# Fitting a nanobody to an HdeA/HdeB family protein

A binder gains by burying hydrophobic side chains, but pays for any polar group it strips of water and leaves without a partner. This site on an HdeA/HdeB family protein from Thalassovita presents both kinds of chemistry, with aromatic, aliphatic and amide side chains mingled on helices and adjoining loops. All structures and binding effects here are predicted by computation, and none is measured in a laboratory.

Target sequence: MIRALTRALTIAALVTAAPALAETAQERQQRCGIQTGIVQQAVTLRAGRKSQKGATRRILRSDAIAGTKYERNVDILVQWVYGLPQDQLTDDTVTTFEAACNDYKQ

Starting nanobody: QVQLQESGGGLVQAGGSLRLSCAASGSISSIYIWGWYRQAPGKQREFVAISIGGMLLLAGSVKGRFTISRDNAKNTVYLQMNSLEPEDTAVYYCNVRQSKSTYWGQGTQVTVSA

This is the structural model for those sequences.
Amino acid sequence: MIRALTRALTIAALVTAAPALAETAQERQQRCGIQTGIVQQAVTLRAGRKSQKGATRRILRSDAIAGTKYERNVDILVQWVYGLPQDQLTDDTVTTFEAACNDYKQ
Amino acid sequence: QVQLQESGGGLVQAGGSLRLSCAASGSISSIYIWGWYRQAPGKQREFVAISIGGMLLLAGSVKGRFTISRDNAKNTVYLQMNSLEPEDTAVYYCNVRQSKSTYWGQGTQVTVSA
Repeated sequence: MIRALTRALTIAALVTAAPALAETAQERQQRCGIQTGIVQQAVTLRAGRKSQKGATRRILRSDAIAGTKYERNVDILVQWVYGLPQDQLTDDTVTTFEAACNDYKQ
Repeated sequence: QVQLQESGGGLVQAGGSLRLSCAASGSISSIYIWGWYRQAPGKQREFVAISIGGMLLLAGSVKGRFTISRDNAKNTVYLQMNSLEPEDTAVYYCNVRQSKSTYWGQGTQVTVSA
């Protein structure tokens, strides 16, 4: 009765060593450029008194976002920007977001 | 519809630690945007530590010293503050974003003595 242990060791060692591939530094830089762009647009649109829904629609239709995987980020990032205190609607907030994005390793 | 109440503030010596709590009146399990802001006397309110769908925005002055977490079963979010400095003296506010609404607590005072 030695059948189960041999399979478990082989499968666990090899299959679990294939995690979802981590984001490369180049992929992170690209993601953060695009996501920071969404935040910047949201800041500008809110400062220009566009509604949250209107800003979301405009960003989703933009050339940088339309048809890309980054469409799923637009709602949450616009939601965050539109929930900021008025005095935080600043370039410093965009810069801080970019720094945090680059530190967030996927 | 969500009420937030901060607690755990107080007076602490430099180098000390505090843990702030923010109890929510309803479930927070569906909230993607939450965290902590602070305002020192005579200064602008600033974010301290915020989670946006798992991405952590940490102010540069607190990176490595502060962490945030939440306990959905208790409808509570936390700010762990370590290696406190006098410059951390402020009123600390928790914030959550649910749907199109933004909710703020009333704040808790943190005072760090030299």

Residues are numbered sequentially along each chain, without an antibody numbering scheme. Every substitution is in the binder and is made on the running best, initially the starting nanobody.

## The CDR2 and CDR3 contacts

Problem: Binder Ile52 rests against target Ile76 and Trp80, and binder Met55 against target Phe97, Cys101 and Tyr104. What does Ile52Ser/Met55Trp do?

Solution: It underperforms the start in silico by a wide margin, with no reliable pose. Serine may give up hydrophobic contact, or tryptophan may fit less well than flexible methionine; the pairing hides which matters.

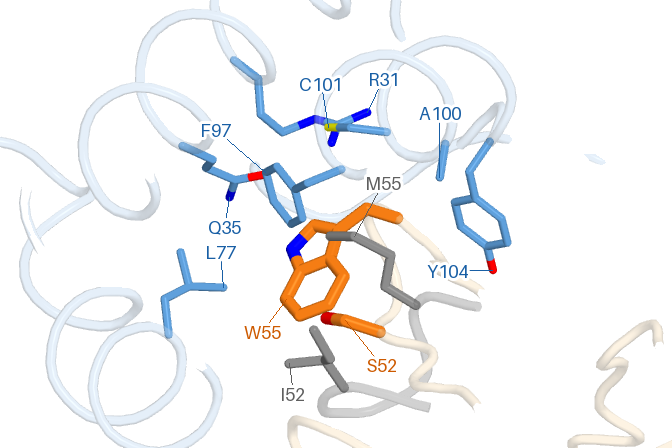
Ile52Ser/Met55Trp near target Leu77, Phe97, Cys101 and Tyr104, with old side chains gray, new ones orange and target residues blue. In every panel, a dashed line is a polar contact in that particular model; the description keeps to bonds found in a majority of the models.

Problem: Binder Lys100, in CDR3, lies near the like charge of target Lys53. How does Lys100Gly fare?

Solution: The substitution is predicted to diminish binding, and the pose becomes uncertain. Removing a repulsion would be expected to help, so the contacts do not explain this. Glycine may loosen the loop.

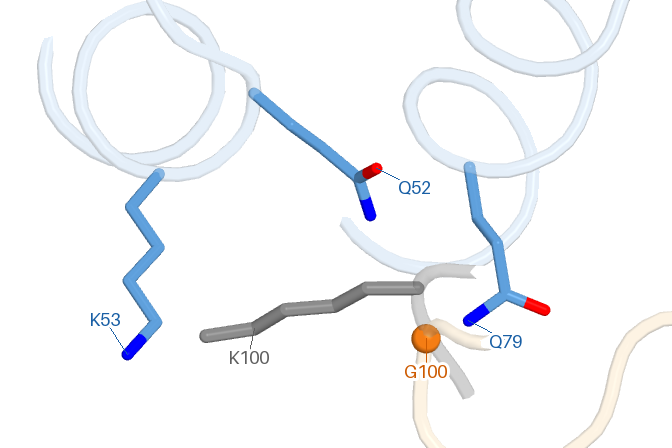
Lys100Gly near target Gln52, Lys53 and Gln79.

Problem: Binder Ile50 grazes target Trp80. Binder Arg97 hydrogen-bonds to target Gln52 and the backbone of target Gln79, and also leans on Gln79. What follows from Ile50Met/Arg97Glu?

Solution: The pair is computed to be unfavorable, with no dependable placement. Glutamate cannot replace arginine as a hydrogen-bond donor, although the methionine could also be responsible.

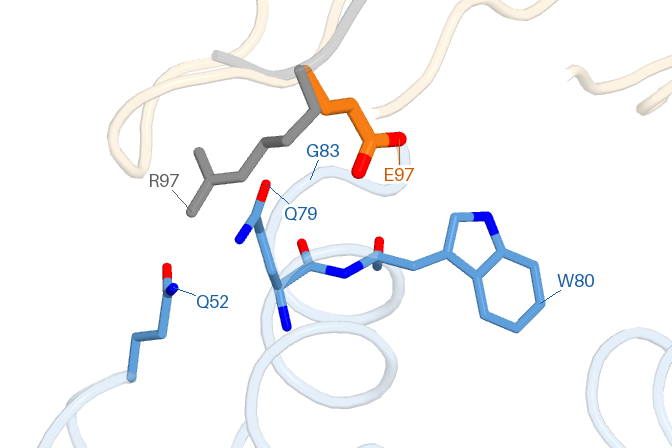
Arg97Glu, overlaid on the earlier pose, near target Gln52, Gln79 and Trp80.

Problem: Binder Leu56 makes only slight contact with target Ala100. What is the effect of Leu56Phe?

Solution: This variant underperforms in silico, and its position on the target is unclear. So marginal an original contact offers no explanation.

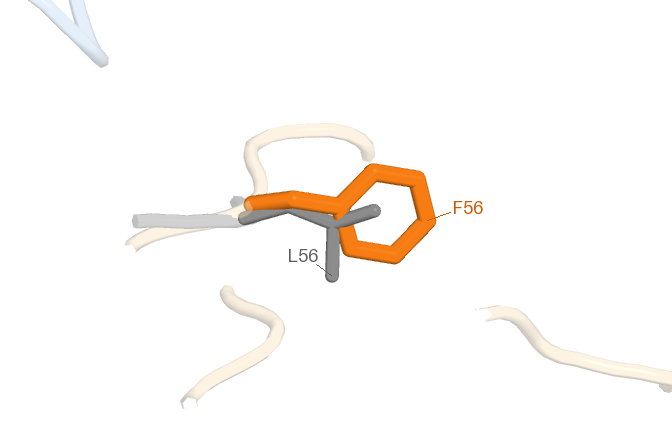
Leu56Phe, with no target residue close enough to draw.

## Around the helix bearing target Trp80

Problem: In CDR1, binder Tyr32 touches target Ile76, while binder Ile33 lies across target Ile76, Gln79 and Trp80. How does Tyr32Ser/Ile33Val compare?

Solution: It is predicted to diminish binding sharply, and no convincing complex emerges. Both side chains shrink, plausibly uncovering target Ile76, though neither can be blamed alone.

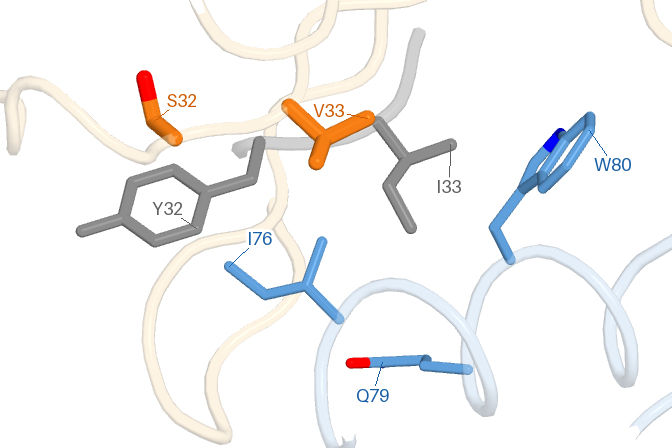
Tyr32Ser/Ile33Val near target Ile76, Gln79 and Trp80.

Problem: Binder Ile33 and Arg97 both contact target Gln79, the arginine with a hydrogen bond. What comes of Ile33Leu/Arg97Met?

Solution: The computed effect is unfavorable, and the pose is unresolved. Leucine branches differently from isoleucine, and methionine lacks arginine's hydrogen-bond donors. Either could account for the loss.

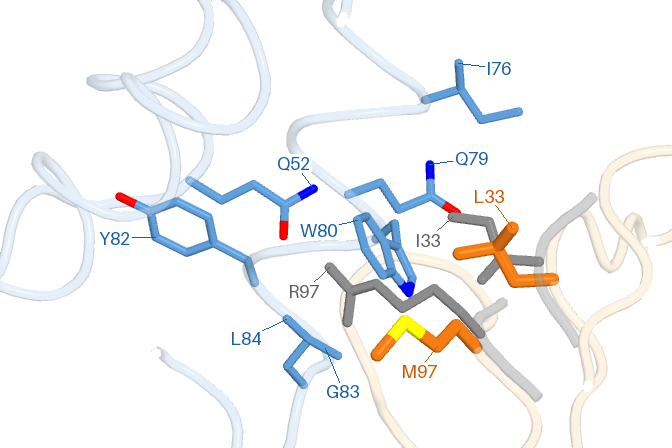
Ile33Leu/Arg97Met, overlaid on the earlier pose, near target Gln52, Ile76, Gln79 and Trp80.

Problem: Binder Ile33 sits against target Ile76, Gln79 and Trp80. What does Ile33Arg do by itself?

Solution: It underperforms badly in silico, leaving no trustworthy pose. A long, charged side chain probably suits this largely nonpolar spot much less than compact isoleucine.

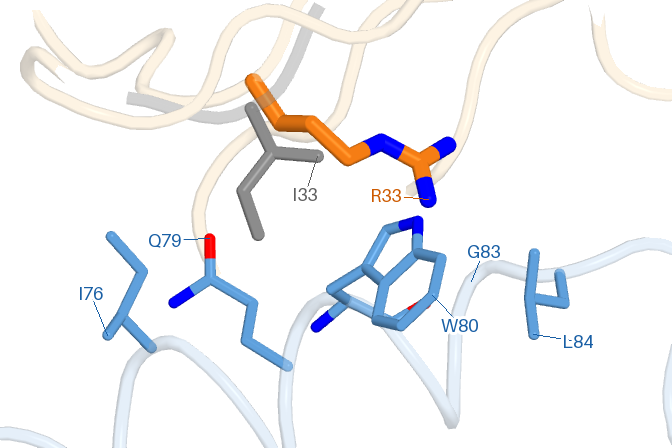
Ile33Arg, overlaid on the earlier pose, near target Ile76, Gln79 and Trp80.

Problem: Binder Gly54 brushes target Tyr104, and binder Arg97 bonds to target Gln52 and Gln79. Where does Gly54Arg/Arg97Tyr lead?

Solution: Binding is predicted to diminish, and the binder cannot be placed with confidence. A rigid tyrosine may miss arginine's partners, or replacing glycine may strain CDR2.

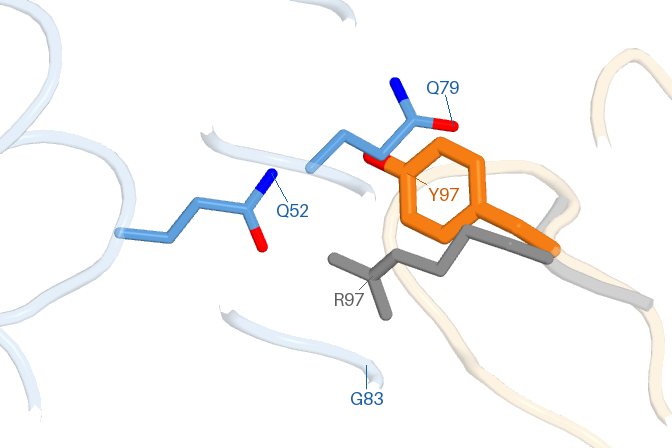
Arg97Tyr, overlaid on the earlier pose, near target Gln52, Gln79 and Gly83.

## The hydrophobic face opposite CDR1 and CDR2

Problem: Binder Leu57 bridges two helices, touching target Trp80, Phe97 and Ala100. How does Leu57Val perform?

Solution: It outperforms the start in silico and becomes the running best. Binder Val57 keeps target Trp80 and Ala100 but drops the Phe97 contact. Fewer contacts do not explain a gain; perhaps the shorter, β-branched side chain seats more easily while remaining hydrophobic.

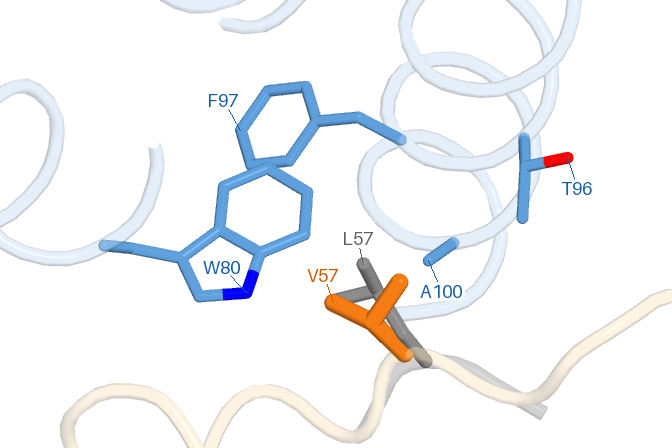
Leu57Val near target Trp80, Thr96, Phe97 and Ala100.

Problem: In the running best, binder Ile52 leans on target Trp80. What happens with Ile52Asp?

Solution: The substitution is computed to be strongly unfavorable, with no credible pose. A carboxylate on this nonpolar surface would likely shed water without finding a partner.

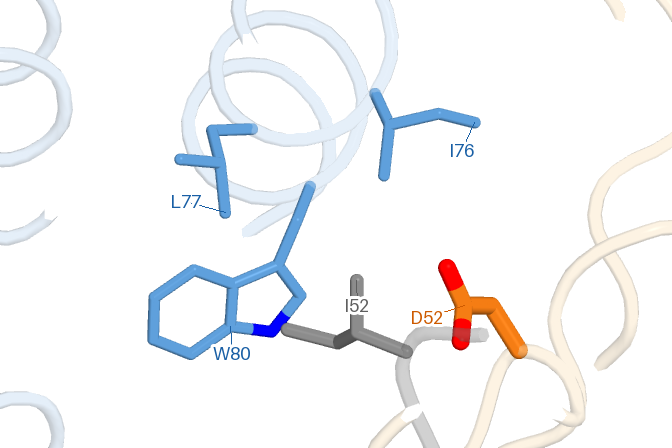
Ile52Asp, overlaid on the earlier pose, near target Ile76, Leu77 and Trp80.

Problem: At the same contact with target Trp80, what does Ile52Thr do?

Solution: It too underperforms heavily in silico, and its placement is doubtful. Threonine is uncharged and β-branched, so charge cannot be the whole story. The serine, aspartate and threonine variants all fit a need for hydrophobic bulk here.

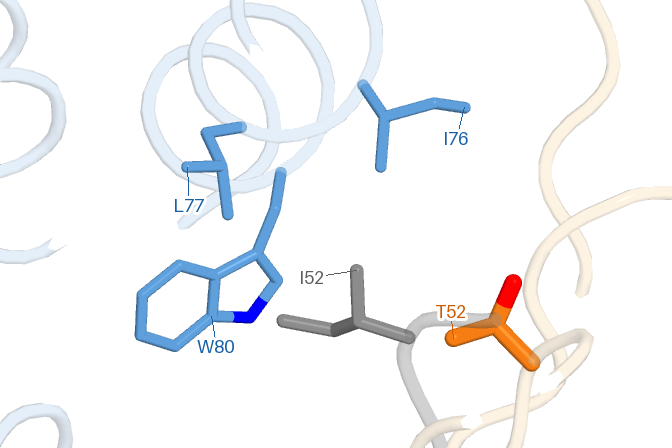
Ile52Thr, overlaid on the earlier pose, near target Ile76, Leu77 and Trp80.

Problem: Binder Ile33 now contacts target Gln79 and Trp80. How does Ile33Gly fare?

Solution: A large drop in binding is predicted, and no firm pose remains. Glycine presumably leaves a gap and a floppier CDR1. Taken with the other variants at this position, that suggests isoleucine's size and shape both matter.

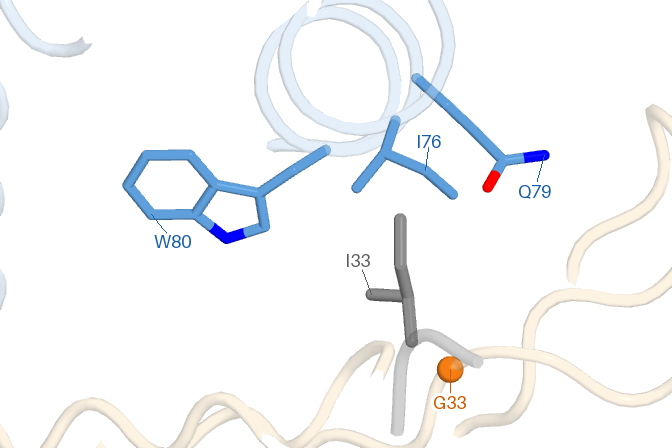
Ile33Gly, overlaid on the earlier pose, near target Ile76, Gln79 and Trp80.

Problem: Binder Ile50 skims target Trp80, and binder Val57 touches target Trp80 and Ala100. What results from Ile50Ala/Val57Ala?

Solution: The pair is computed to be highly unfavorable, without a well-defined complex. Trimming both probably leaves target Trp80 poorly covered, but their separate shares are unknown.

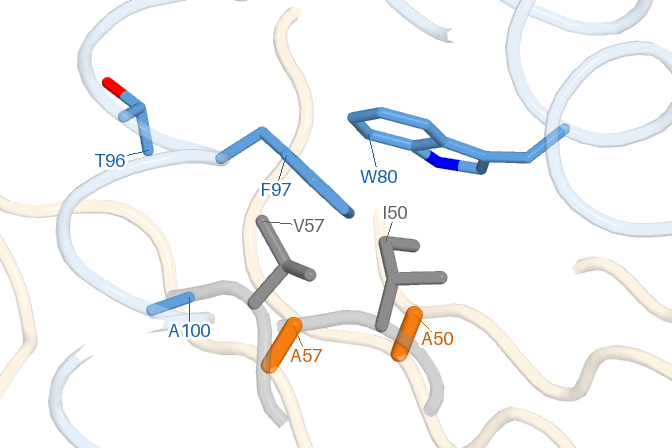
Ile50Ala/Val57Ala, overlaid on the earlier pose, near target Trp80, Thr96, Phe97 and Ala100.

Problem: Binder Gly53 has no side chain and only a faint contact with target Tyr104. What does Gly53Leu change?

Solution: It is predicted to boost binding greatly and takes over as the running best. Binder Leu53 lies against target Asn73, Ile76 and Leu77, apparently covering helix surface that glycine could not reach. Other contacts appear too: binder Ile50 with target Trp80, binder Ile52 with target Leu77, and binder Gln44 with target Pro85. The whole nanobody may be seated more snugly.

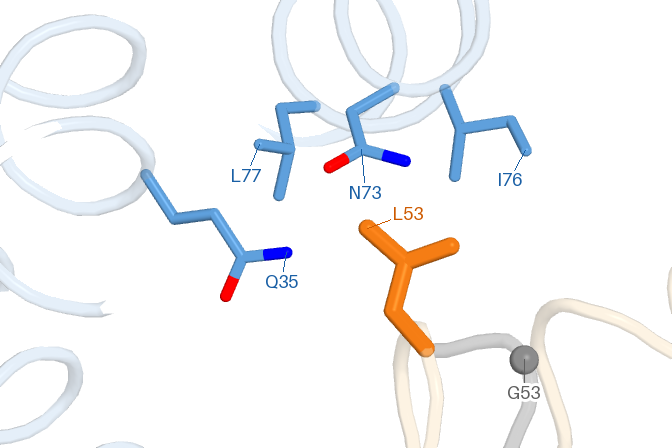
Gly53Leu near target Gln35, Asn73, Ile76 and Leu77.

## The rim of the interface

Problem: Binder Ser30 has no persistent target contact, while binder Arg97 touches and hydrogen-bonds to target Gln79. What is the outcome of Ser30Asp/Arg97Asn?

Solution: The variant outperforms the running best in silico and replaces it. Binder Asn97 keeps both interactions with target Gln79, and binder Asp30 still has no steady partner. Binder Ile33 gains contact with target Trp80, while binder Met55 loses target Ala100. A compact amide may suit the glutamine in a way that glutamate, methionine and tyrosine do not. However, position 97 never changes alone, so the credit cannot be assigned.

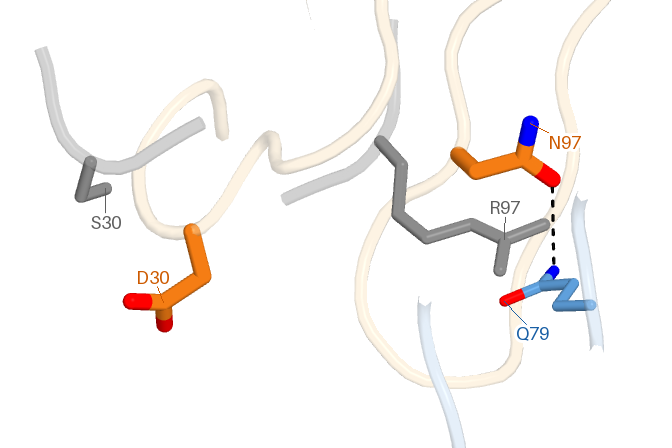
Ser30Asp/Arg97Asn, with target Gln79 drawn.

Problem: Binder Leu56 and Leu58 only graze target Ala100 and Thr96, respectively. How does Leu56Asn/Leu58Ala compare?

Solution: It is about neutral in silico, so the running best stands. Both new residues keep those faint contacts, while binder Gln44 loses target Pro85. Neither leucine seems to contribute much to the interface.

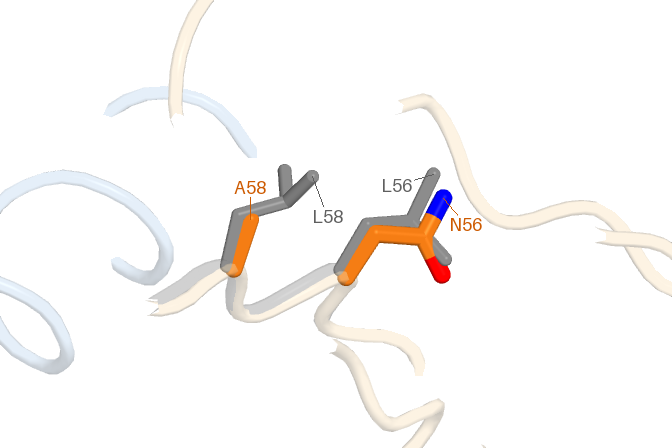
Leu56Asn/Leu58Ala, with no target residue close enough to draw.

## The complete interface

The best design carries Ser30Asp/Gly53Leu/Leu57Val/Arg97Asn. It far outperforms the start in silico, and its interface is predicted with confidence.

Final nanobody: QVQLQESGGGLVQAGGSLRLSCAASGSISDIYIWGWYRQAPGKQREFVAISILGMLVLAGSVKGRFTISRDNAKNTVYLQMNSLEPEDTAVYYCNVNQSKSTYWGQGTQVTVSA

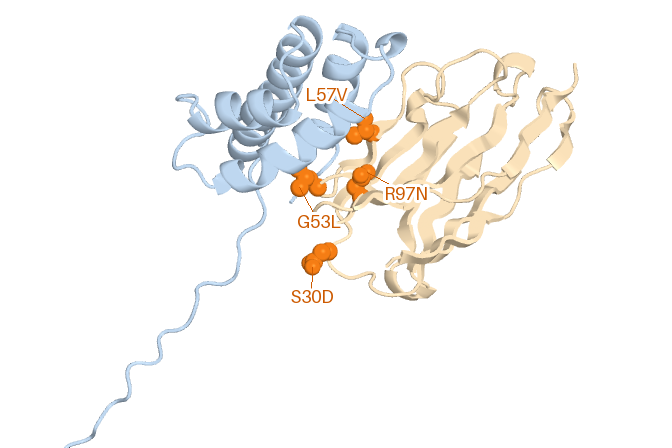
The final complex, with the target pale blue, the binder pale orange and side chains that differ from the start as orange spheres.

## What this target wants

The predictions favor hydrophobic cover over target Ile76, Leu77 and Trp80, supplied by isoleucine at binder positions 33, 50 and 52 and leucine at 53, with binder Tyr32 alongside. They prefer valine to leaving leucine at binder position 57, where it finally touches target Trp80, Thr96, Phe97 and Ala100. Binder Met55 extends the patch to target Phe97, Cys101 and Tyr104.

At the edge, the favored design pairs a small hydrogen-bonding residue, binder Asn97, with target Gln79. In the framework, binder Phe47 meets target Trp80, Leu84 and Gln88, and binder Gln44 meets target Pro85 and the backbone of target Gln86, though neither binder position is varied.

The predictions argue against charge or loss of hydrophobic bulk at binder positions 33 and 52, and against trimming 50 and 57 to alanine together. Binder positions 56 and 58 tolerate smaller residues, but phenylalanine at 56 and glycine at 100 are both computed to be unfavorable.